Swapping residues in an antibody against Cas1

The target is the CRISPR-associated protein Cas1 from Betaproteobacteria, possibly just one domain of it.

Target sequence: MYHILNTLYIMTPNAYAHLENNTLRVDVEREKRSQVPLHHLGAVVCFGNIMISPALMHRCADDGINFVLLDSNGRFKARLESAVSGNIFATSGAISKSSR

Starting antibody Fv, with heavy (H:) and light (L:) chains each numbered sequentially: VH: QVQLQQSDAELVKPGASVKISCKASGYTYTDFEIHWVKQKPEQGLEWIGYILLGSGSTKYNEKFKGKATLTADKSSSTAYMQLNSLTSEDSAVYFCKMESSYYWGQGTTLTVSS VL: DIVMTQSQKFMSTSLGNRVSVTCKASQNIGILLAWFQQKPGQSPKTLIYSAGTRYSGVPDRFTGSGSGTDFTLTINNVQSEDLAEYFCQQYYSVPLTFGGGTKLEIK

Folding the sequences together gives this model.
Amino acid sequence: MYHILNTLYIMTPNAYAHLENNTLRVDVEREKRSQVPLHHLGAVVCFGNIMISPALMHRCADDGINFVLLDSNGRFKARLESAVSGNIFATSGAISKSSR
Amino acid sequence: QVQLQQSDAELVKPGASVKISCKASGYTYTDFEIHWVKQKPEQGLEWIGYILLGSGSTKYNEKFKGKATLTADKSSSTAYMQLNSLTSEDSAVYFCKMESSYYWGQGTTLTVSS
Amino acid sequence: DIVMTQSQKFMSTSLGNRVSVTCKASQNIGILLAWFQQKPGQSPKTLIYSAGTRYSGVPDRFTGSGSGTDFTLTINNVQSEDLAEYFCQQYYSVPLTFGGGTKLEIK
Repeated sequence: MYHILNTLYIMTPNAYAHLENNTLRVDVEREKRSQVPLHHLGAVVCFGNIMISPALMHRCADDGINFVLLDSNGRFKARLESAVSGNIFATSGAISKSSR
Repeated sequence: QVQLQQSDAELVKPGASVKISCKASGYTYTDFEIHWVKQKPEQGLEWIGYILLGSGSTKYNEKFKGKATLTADKSSSTAYMQLNSLTSEDSAVYFCKMESSYYWGQGTTLTVSS
Repeated sequence: DIVMTQSQKFMSTSLGNRVSVTCKASQNIGILLAWFQQKPGQSPKTLIYSAGTRYSGVPDRFTGSGSGTDFTLTINNVQSEDLAEYFCQQYYSVPLTFGGGTKLEIK
């Protein structure tokens, strides 16, 4: 399956996004809501209070998948830029990818 | 509720190795992450690393590479941390923690003494 | 490594007061910061994640604020059970790092 513009939008309040094998899994109230293979994704956009596991963020950085965190009104909160990983032209050196 | 039960306190001699366990129960995931944290008396917390219980994938704090080895037994929902070549600097309380959980394990006190 | 600094190691207050615990990151970490509470003789508990979002079951008198490099945990209407040590942690990059802790005393 192909997401529109290869971007996953997570809008459900208090969702938990985490890594399960090679997938991004989203749980709500401790029940699985969705599960998406990582190789289908270029970006993840989260609205509001979304819990994101460190392992998922680190894997997405390694795989070239961007994270964008917005508040519930769509205002920018944070971005975790992808690191270079299988893409010839992907940018390396996102702000924290290779921190020394 | 999710619960993390750690193995009992250890008293060991310098140079030995120890393996601390962390058993998870009450969870609904098949592959969740367990973090290990070191706390010395009257000092802060140090992150050792994490392991994904299902896949066995790990990330380590570079400071603890060679000191700590993280493993998992998926069938028993148990994560393990082995600490090698123990010295007095390794005497601490070690916690496991599931990232999605309000709760930490109860801690395992390690005392390295001659 | 990202250094997390809690400049006050000890703070003293009275019941019902408002107290603020500060945490400074050595670089911009966005909002990827958590706060933990550790009462004497107990394991830590998560209070706040994403700089300002309370974990389920945490009393609303605990509030987190800040982004970038400067973060604050505010405890309103301090209760006797708030006697604890408070730690910040960044989870923006590996290695994950903690602040040195702030012990809150209640007199």

All structures and outcomes here are model predictions, and none has been checked by experiment.

1. The first candidate swaps T to N at position L:53, Y to Q at L:92 and S to G at L:93. L:T53 hydrogen-bonds to target N49 (target residues carry no prefix), L:Y92 rests against L80, and L:S93 grazes H58. Predicted affinity increases, and this becomes the parent, the design that further swaps build on. L:N53 still meets N49 without the hydrogen bond, L:Q92 brushes H58, and L:G93 has no steady contact. L:L32 now covers L80, perhaps making the tyrosine dispensable, but with two heavy-chain polar contacts also lost, the gain is hard to explain.

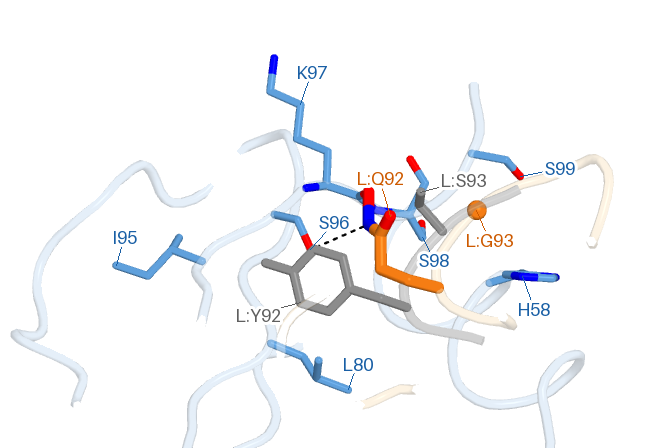
Y to Q at L:92 and S to G at L:93 near H58 and L80, with old side chains gray, new ones orange and target residues blue. Each close-up shows one of several predicted models, with close polar atoms joined by dashes; the discussion ignores those that don't recur across predictions.

2. Next come T to V at H:30, Y to L at H:50 and V to L at L:94. H:T30 skims E20, H:Y50 contacts A55 and hydrogen-bonds to H58, and L:V94 also leans on H58. Predicted affinity is lower, so the parent stays. H:V30 leaves the target, L:L94 keeps its contact, and H:L50 retains only A55. Leucine has no hydroxyl to offer H58, a plausible cost that a regained salt bridge from H:K59 to D62 does not offset.

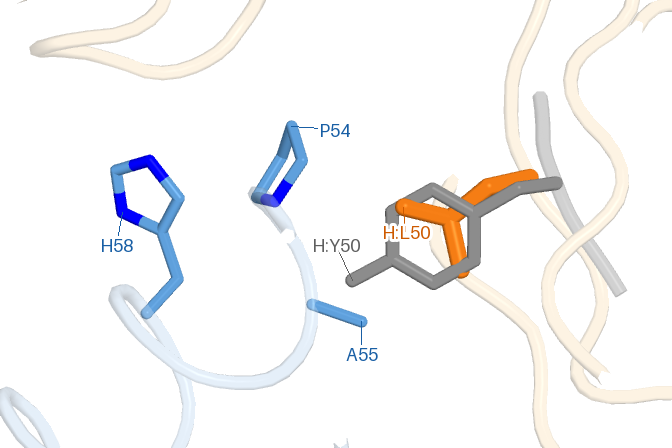
Y to L at H:50, beside P54, A55 and H58.

3. This candidate combines L to Y at H:52, G to E at L:30 and G to S at L:93. H:L52 sits against L19, while neither glycine has a steady partner. The set is predicted to be very damaging and is dropped. No reliable binding arrangement emerges. Tyrosine may be a poor fit for the leucine-to-leucine contact, though the added charge at L:30 could also matter.

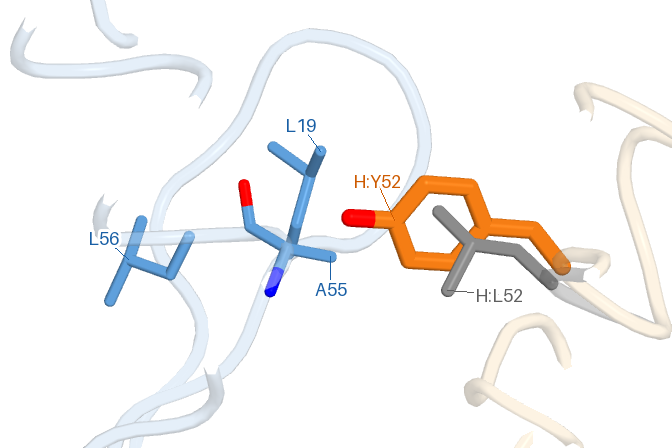
L to Y at H:52 near L19, A55 and L56, overlaid on the parent's pose.

4. Three light-chain positions change: Y to F at L:55, Q to Y at L:92 and V to T at L:94. L:Y55 lies against M51, L:Q92 just reaches H58, and L:V94 sits more firmly against it. The candidate is expected to be a much weaker binder, and the parent stands. The model cannot place it with confidence. Threonine makes a nonpolar contact more polar, which might hurt, but the three effects cannot be separated.

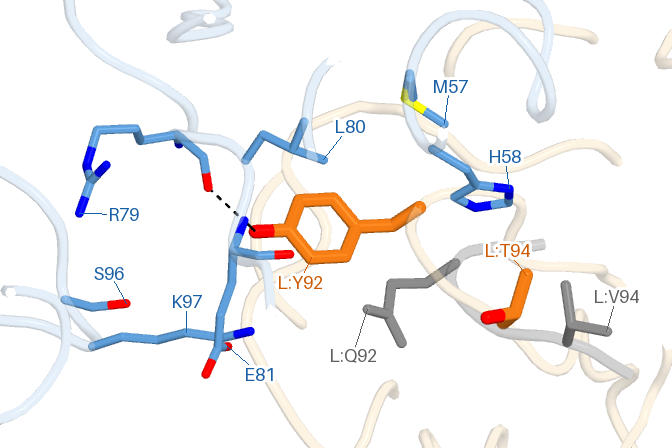
Q to Y at L:92 and V to T at L:94, with M57, H58 and L80 nearby.

5. In the first heavy-chain loop, the swaps are Y to V at H:29 and D to N at H:31. H:Y29 contacts R25, and H:D31 hydrogen-bonds to the N21 backbone while sitting close to the like-charged E20. Predicted affinity decreases sharply, and neither swap is kept. The docking is too uncertain to read. Removing a charge repulsion looks helpful on paper, so the lost aromatic surface may be the greater problem.

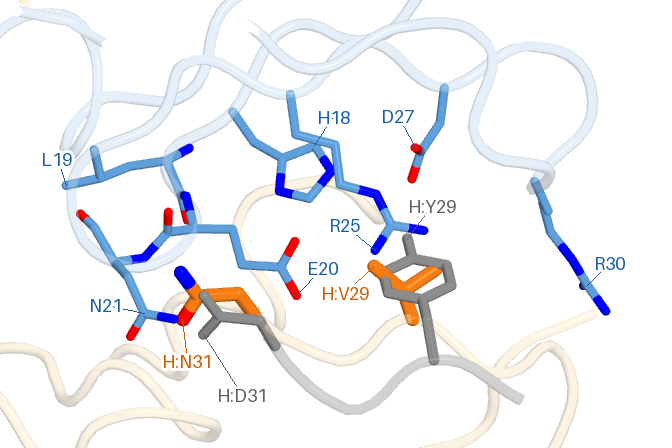
Y to V at H:29 and D to N at H:31 near E20, N21 and R25, superimposed on the parent's pose.

6. Here the swaps are Y to Q at H:27 and E to D at H:99. H:Y27 rests on R30, and H:E99 lies against S53 and P54. This pair is predicted to be advantageous and becomes the parent. H:Q27 only brushes R30, while H:D99 keeps S53, gives up P54 and gains a hydrogen bond to Y16. The shorter acid probably positions its carboxylate better for that tyrosine, although the H:27 swap may contribute.

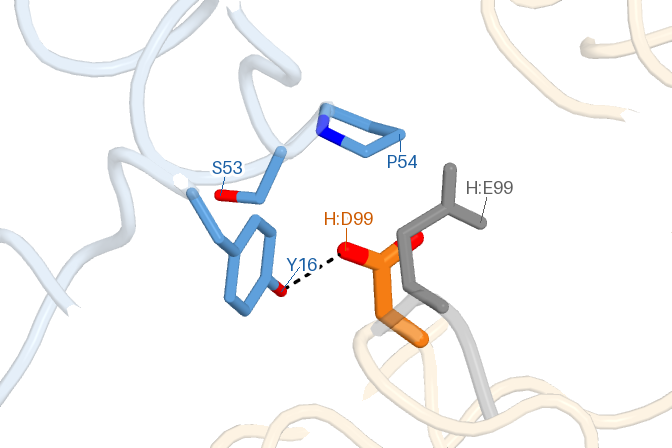
E to D at H:99, among Y16, S53 and P54.

7. The next candidate carries Y to Q at H:102, Y to F at L:55 and G to S at L:93. Of the old residues, only L:Y55 reaches the target, lightly, at M51. Predicted affinity is higher, and all three carry forward. L:F55 settles against M51, H:Q102 grazes it, and L:S93 brushes H58. A nonpolar ring suits methionine, which may explain the gain, as may a restored H:K59 salt bridge to D62. The two light-chain swaps appeared in candidates 3 and 4, so those losses likely reflect their companions or context.

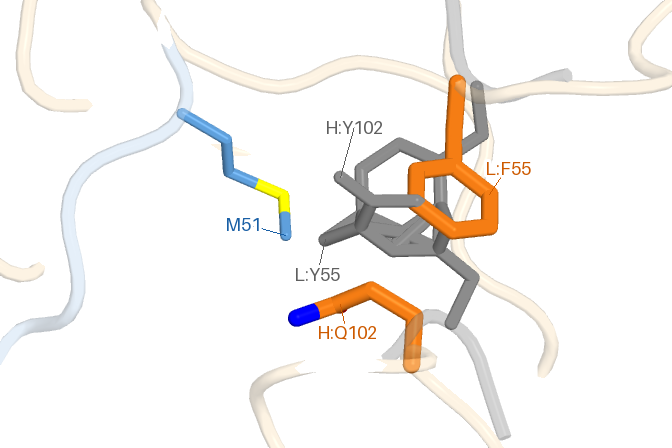
Y to F at L:55 and Y to Q at H:102 around M51, with the old binder laid onto the new pose.

8. Now the swaps are E to M at H:33, Y to S at H:50 and S to R at L:93. H:E33 hydrogen-bonds to S53 and the A55 backbone, H:Y50 covers P54 and A55 and bonds to H58, and L:S93 skims H58. The candidate is far inferior by the score and is discarded. No trustworthy complex is predicted. Methionine cannot reproduce the carboxylate's bonds and serine lacks tyrosine's reach, so the grip on this helix is probably lost.

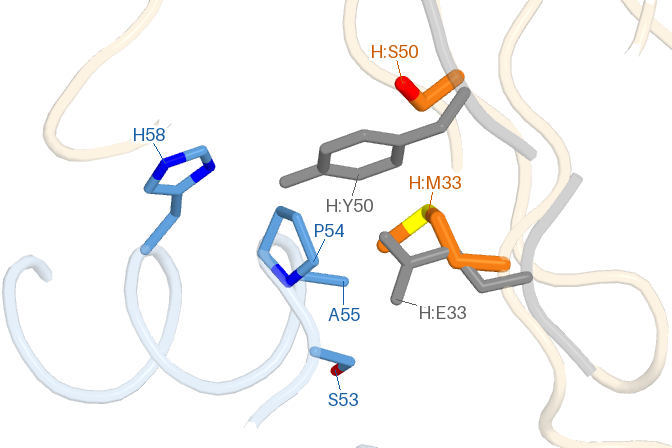
E to M at H:33 and Y to S at H:50 beside S53, P54, A55 and H58, overlaid on the parent's pose.

9. Two light-chain swaps follow, I to Y at L:29 and Y to V at L:91. L:I29 grazes A90, while L:Y91 presses on P54 and M57 and hydrogen-bonds to H58 through its backbone. The result is expected to be a stronger binder and takes over as parent. Both new residues touch only lightly, L:Y29 at F89 and L:V91 at P54 and M57, and the D62 salt bridge disappears. Any benefit seems indirect: H:Y50 closes on H58, H:Q102 on M51 and L:Q92 on M57, perhaps because valine leaves room to settle.

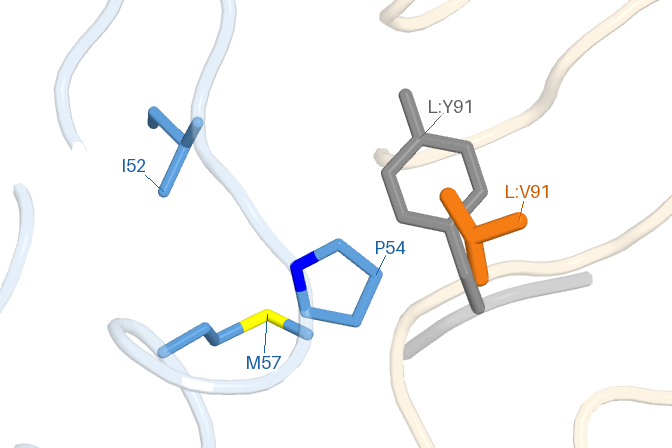
Y to V at L:91, next to I52, P54 and M57.

10. This candidate swaps Y to I at H:29, Y to M at L:29 and I to N at L:31. H:Y29 lies across H18 and D27, L:Y29 brushes F89, and L:I31 nestles against L69 and A78. Predicted affinity decreases, leaving the parent in place. H:I29 has no steady contact, L:M29 skims A90, and L:N31 only grazes L69 and K77. Isoleucine likely lacks the ring's reach, and asparagine is a poor match for a nonpolar patch.

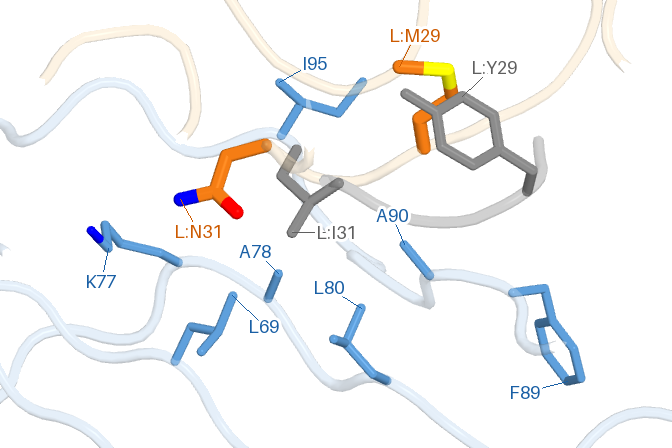
I to N at L:31 and Y to M at L:29, near L69, K77, A78 and F89.

11. Next are L to F at H:52 and Y to I at L:29. H:L52 contacts L19 and A55, and L:Y29 lightly meets F89. Predicted affinity is much lower, so both are set aside. H:F52 keeps the same partners and L:I29 loses touch, but nearby H:Y50 loses P54 and H58, hydrogen bond included. The bulkier ring may disturb this neighbor, consistent with tyrosine at H:52 in candidate 3.

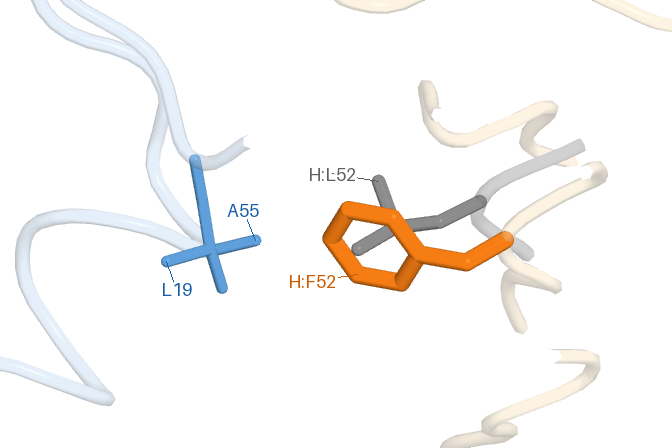
L to F at H:52, facing L19 and A55.

12. The swaps here are H to V at H:35, V to M at L:91 and Q to Y at L:92. H:H35 rests on P54, L:V91 skims P54 and M57, and L:Q92 contacts M57 and makes a backbone hydrogen bond to H58. The combination is predicted to be highly damaging and goes no further. L:M91 meets P54, and L:Y92 reaches L80 and bonds to the I88 and F89 backbones. Yet H:V35 loses P54, and the third heavy-chain loop loosens from Y16 and M51, suggesting that the new contacts come at the expense of more valuable ones.

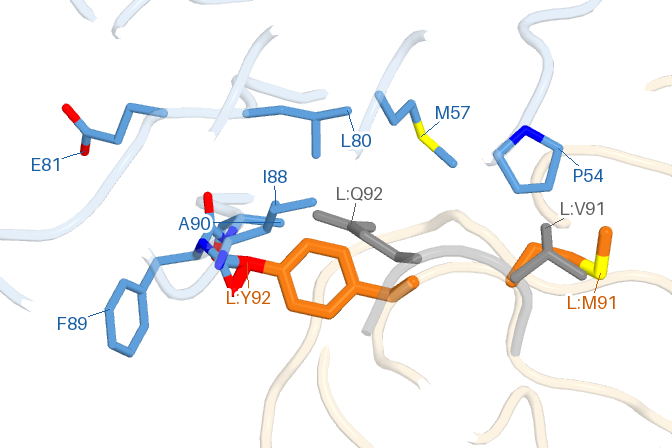
Q to Y at L:92 and V to M at L:91, with P54, M57, L80, I88 and F89.

13. This set is L to E at H:52, F to Y at L:55 and Q to N at L:92. The old residues contact L19 and A55, M51, and M57 and H58, respectively. Predicted affinity decreases steeply, and the parent is retained. H:E52 hardly reaches L19, L:Y55 keeps M51, and L:N92 keeps the backbone bond but loses M57. H:S100 also loses its bond to Y16. A charge in a nonpolar spot and a shortened amide are both plausible causes.

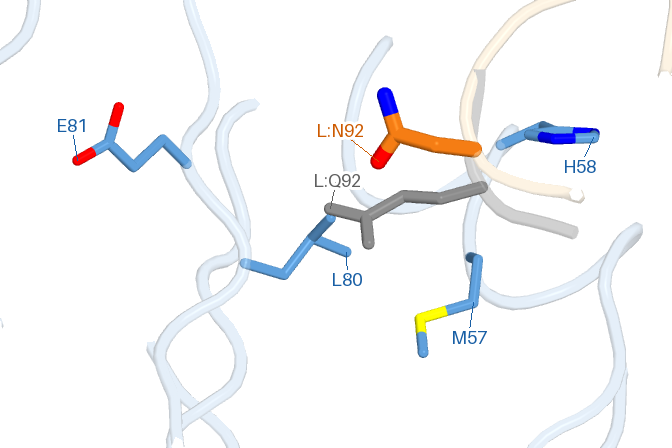
Q to N at L:92, near M57, H58 and L80.

14. Another candidate takes E to Y at H:33, D to V at H:99 and Y to V at L:29. H:E33 bonds to S53 and the A55 backbone, H:D99 bonds to Y16, and L:Y29 grazes F89. It is expected to be a far weaker binder and is not kept. Its position on the target is unresolved. Removing both carboxylates probably dismantles the polar contacts around Y16 and S53.

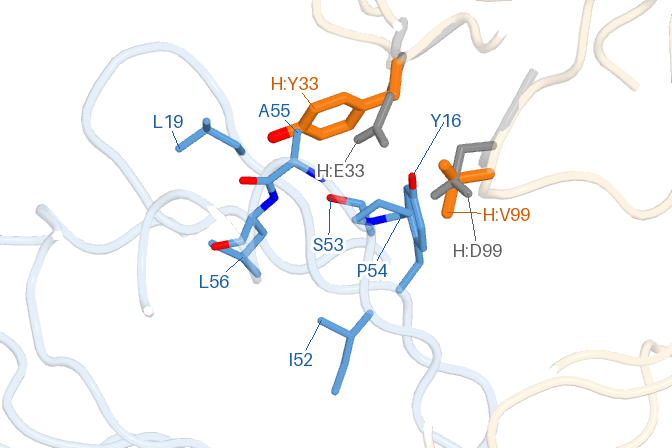
E to Y at H:33 and D to V at H:99 near Y16, S53 and A55, laid over the parent's pose.

15. In the heavy chain, the swaps are H to V at H:35, Y to V at H:50 and D to I at H:99. H:H35 touches P54, H:Y50 spans P54, A55 and H58, and H:D99 engages Y16 and S53. By the score this is greatly inferior, so the parent remains. The model finds no dependable fit. These branched nonpolar side chains cannot supply the hydrogen bonds to H58 and Y16, and the valines likely leave P54 poorly covered.

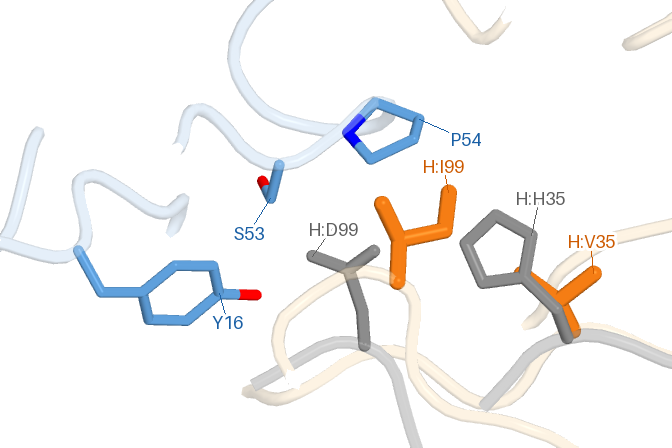
D to I at H:99 and H to V at H:35 near Y16, S53 and P54, superimposed on the parent's pose.

The best design is candidate 9, which also inherits the changes from candidates 1, 6 and 7, with L:93 back at serine. Its predicted affinity is far higher than at the start, and its interface is modelled with confidence.

Final sequence: VH: QVQLQQSDAELVKPGASVKISCKASGQTYTDFEIHWVKQKPEQGLEWIGYILLGSGSTKYNEKFKGKATLTADKSSSTAYMQLNSLTSEDSAVYFCKMDSSQYWGQGTTLTVSS VL: DIVMTQSQKFMSTSLGNRVSVTCKASQNYGILLAWFQQKPGQSPKTLIYSAGNRFSGVPDRFTGSGSGTDFTLTINNVQSEDLAEYFCQQVQSVPLTFGGGTKLEIK

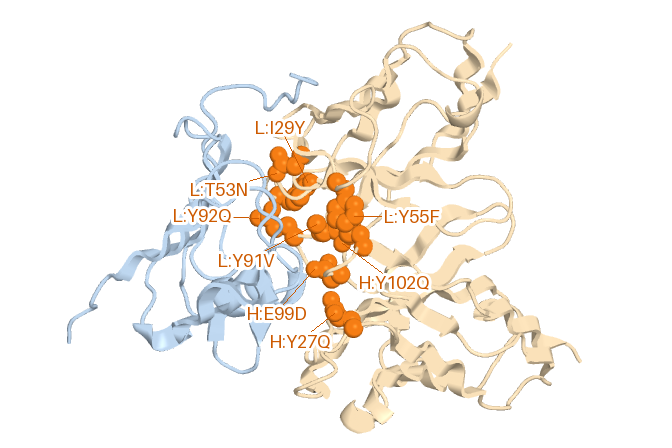
The whole final complex, with the target pale blue, the binder pale orange and side chains that differ from the start as orange spheres.

No swap was tried alone, so preferences at single positions are inferences. The predictions favor a close grip on S53 through H58: an acid at H:33 for S53 and the A55 backbone, tyrosine at H:50 for H58, histidine at H:35 and leucine at L:96 against P54, and valine at L:94 against H58. Beside these, they favor a short acid at H:99 for Y16, a compact L:V91, and glutamine at L:92 to reach M57.

Around that center, they favor nonpolar partners for nonpolar residues, with H:L52 on L19, L:F55 on M51, L:I31 on L69 and L:L32 on M57 and L80, plus an aromatic ring at H:29 across H18 and D27. They disfavor bulk or charge at H:52, smaller residues at H:29, H:35 or H:50, a polar L:31, and loss of either acid at H:33 or H:99. The D62 salt bridge appears optional, and new contacts near I88 and F89 do not seem worth loosening the hold on Y16, M51 and P54.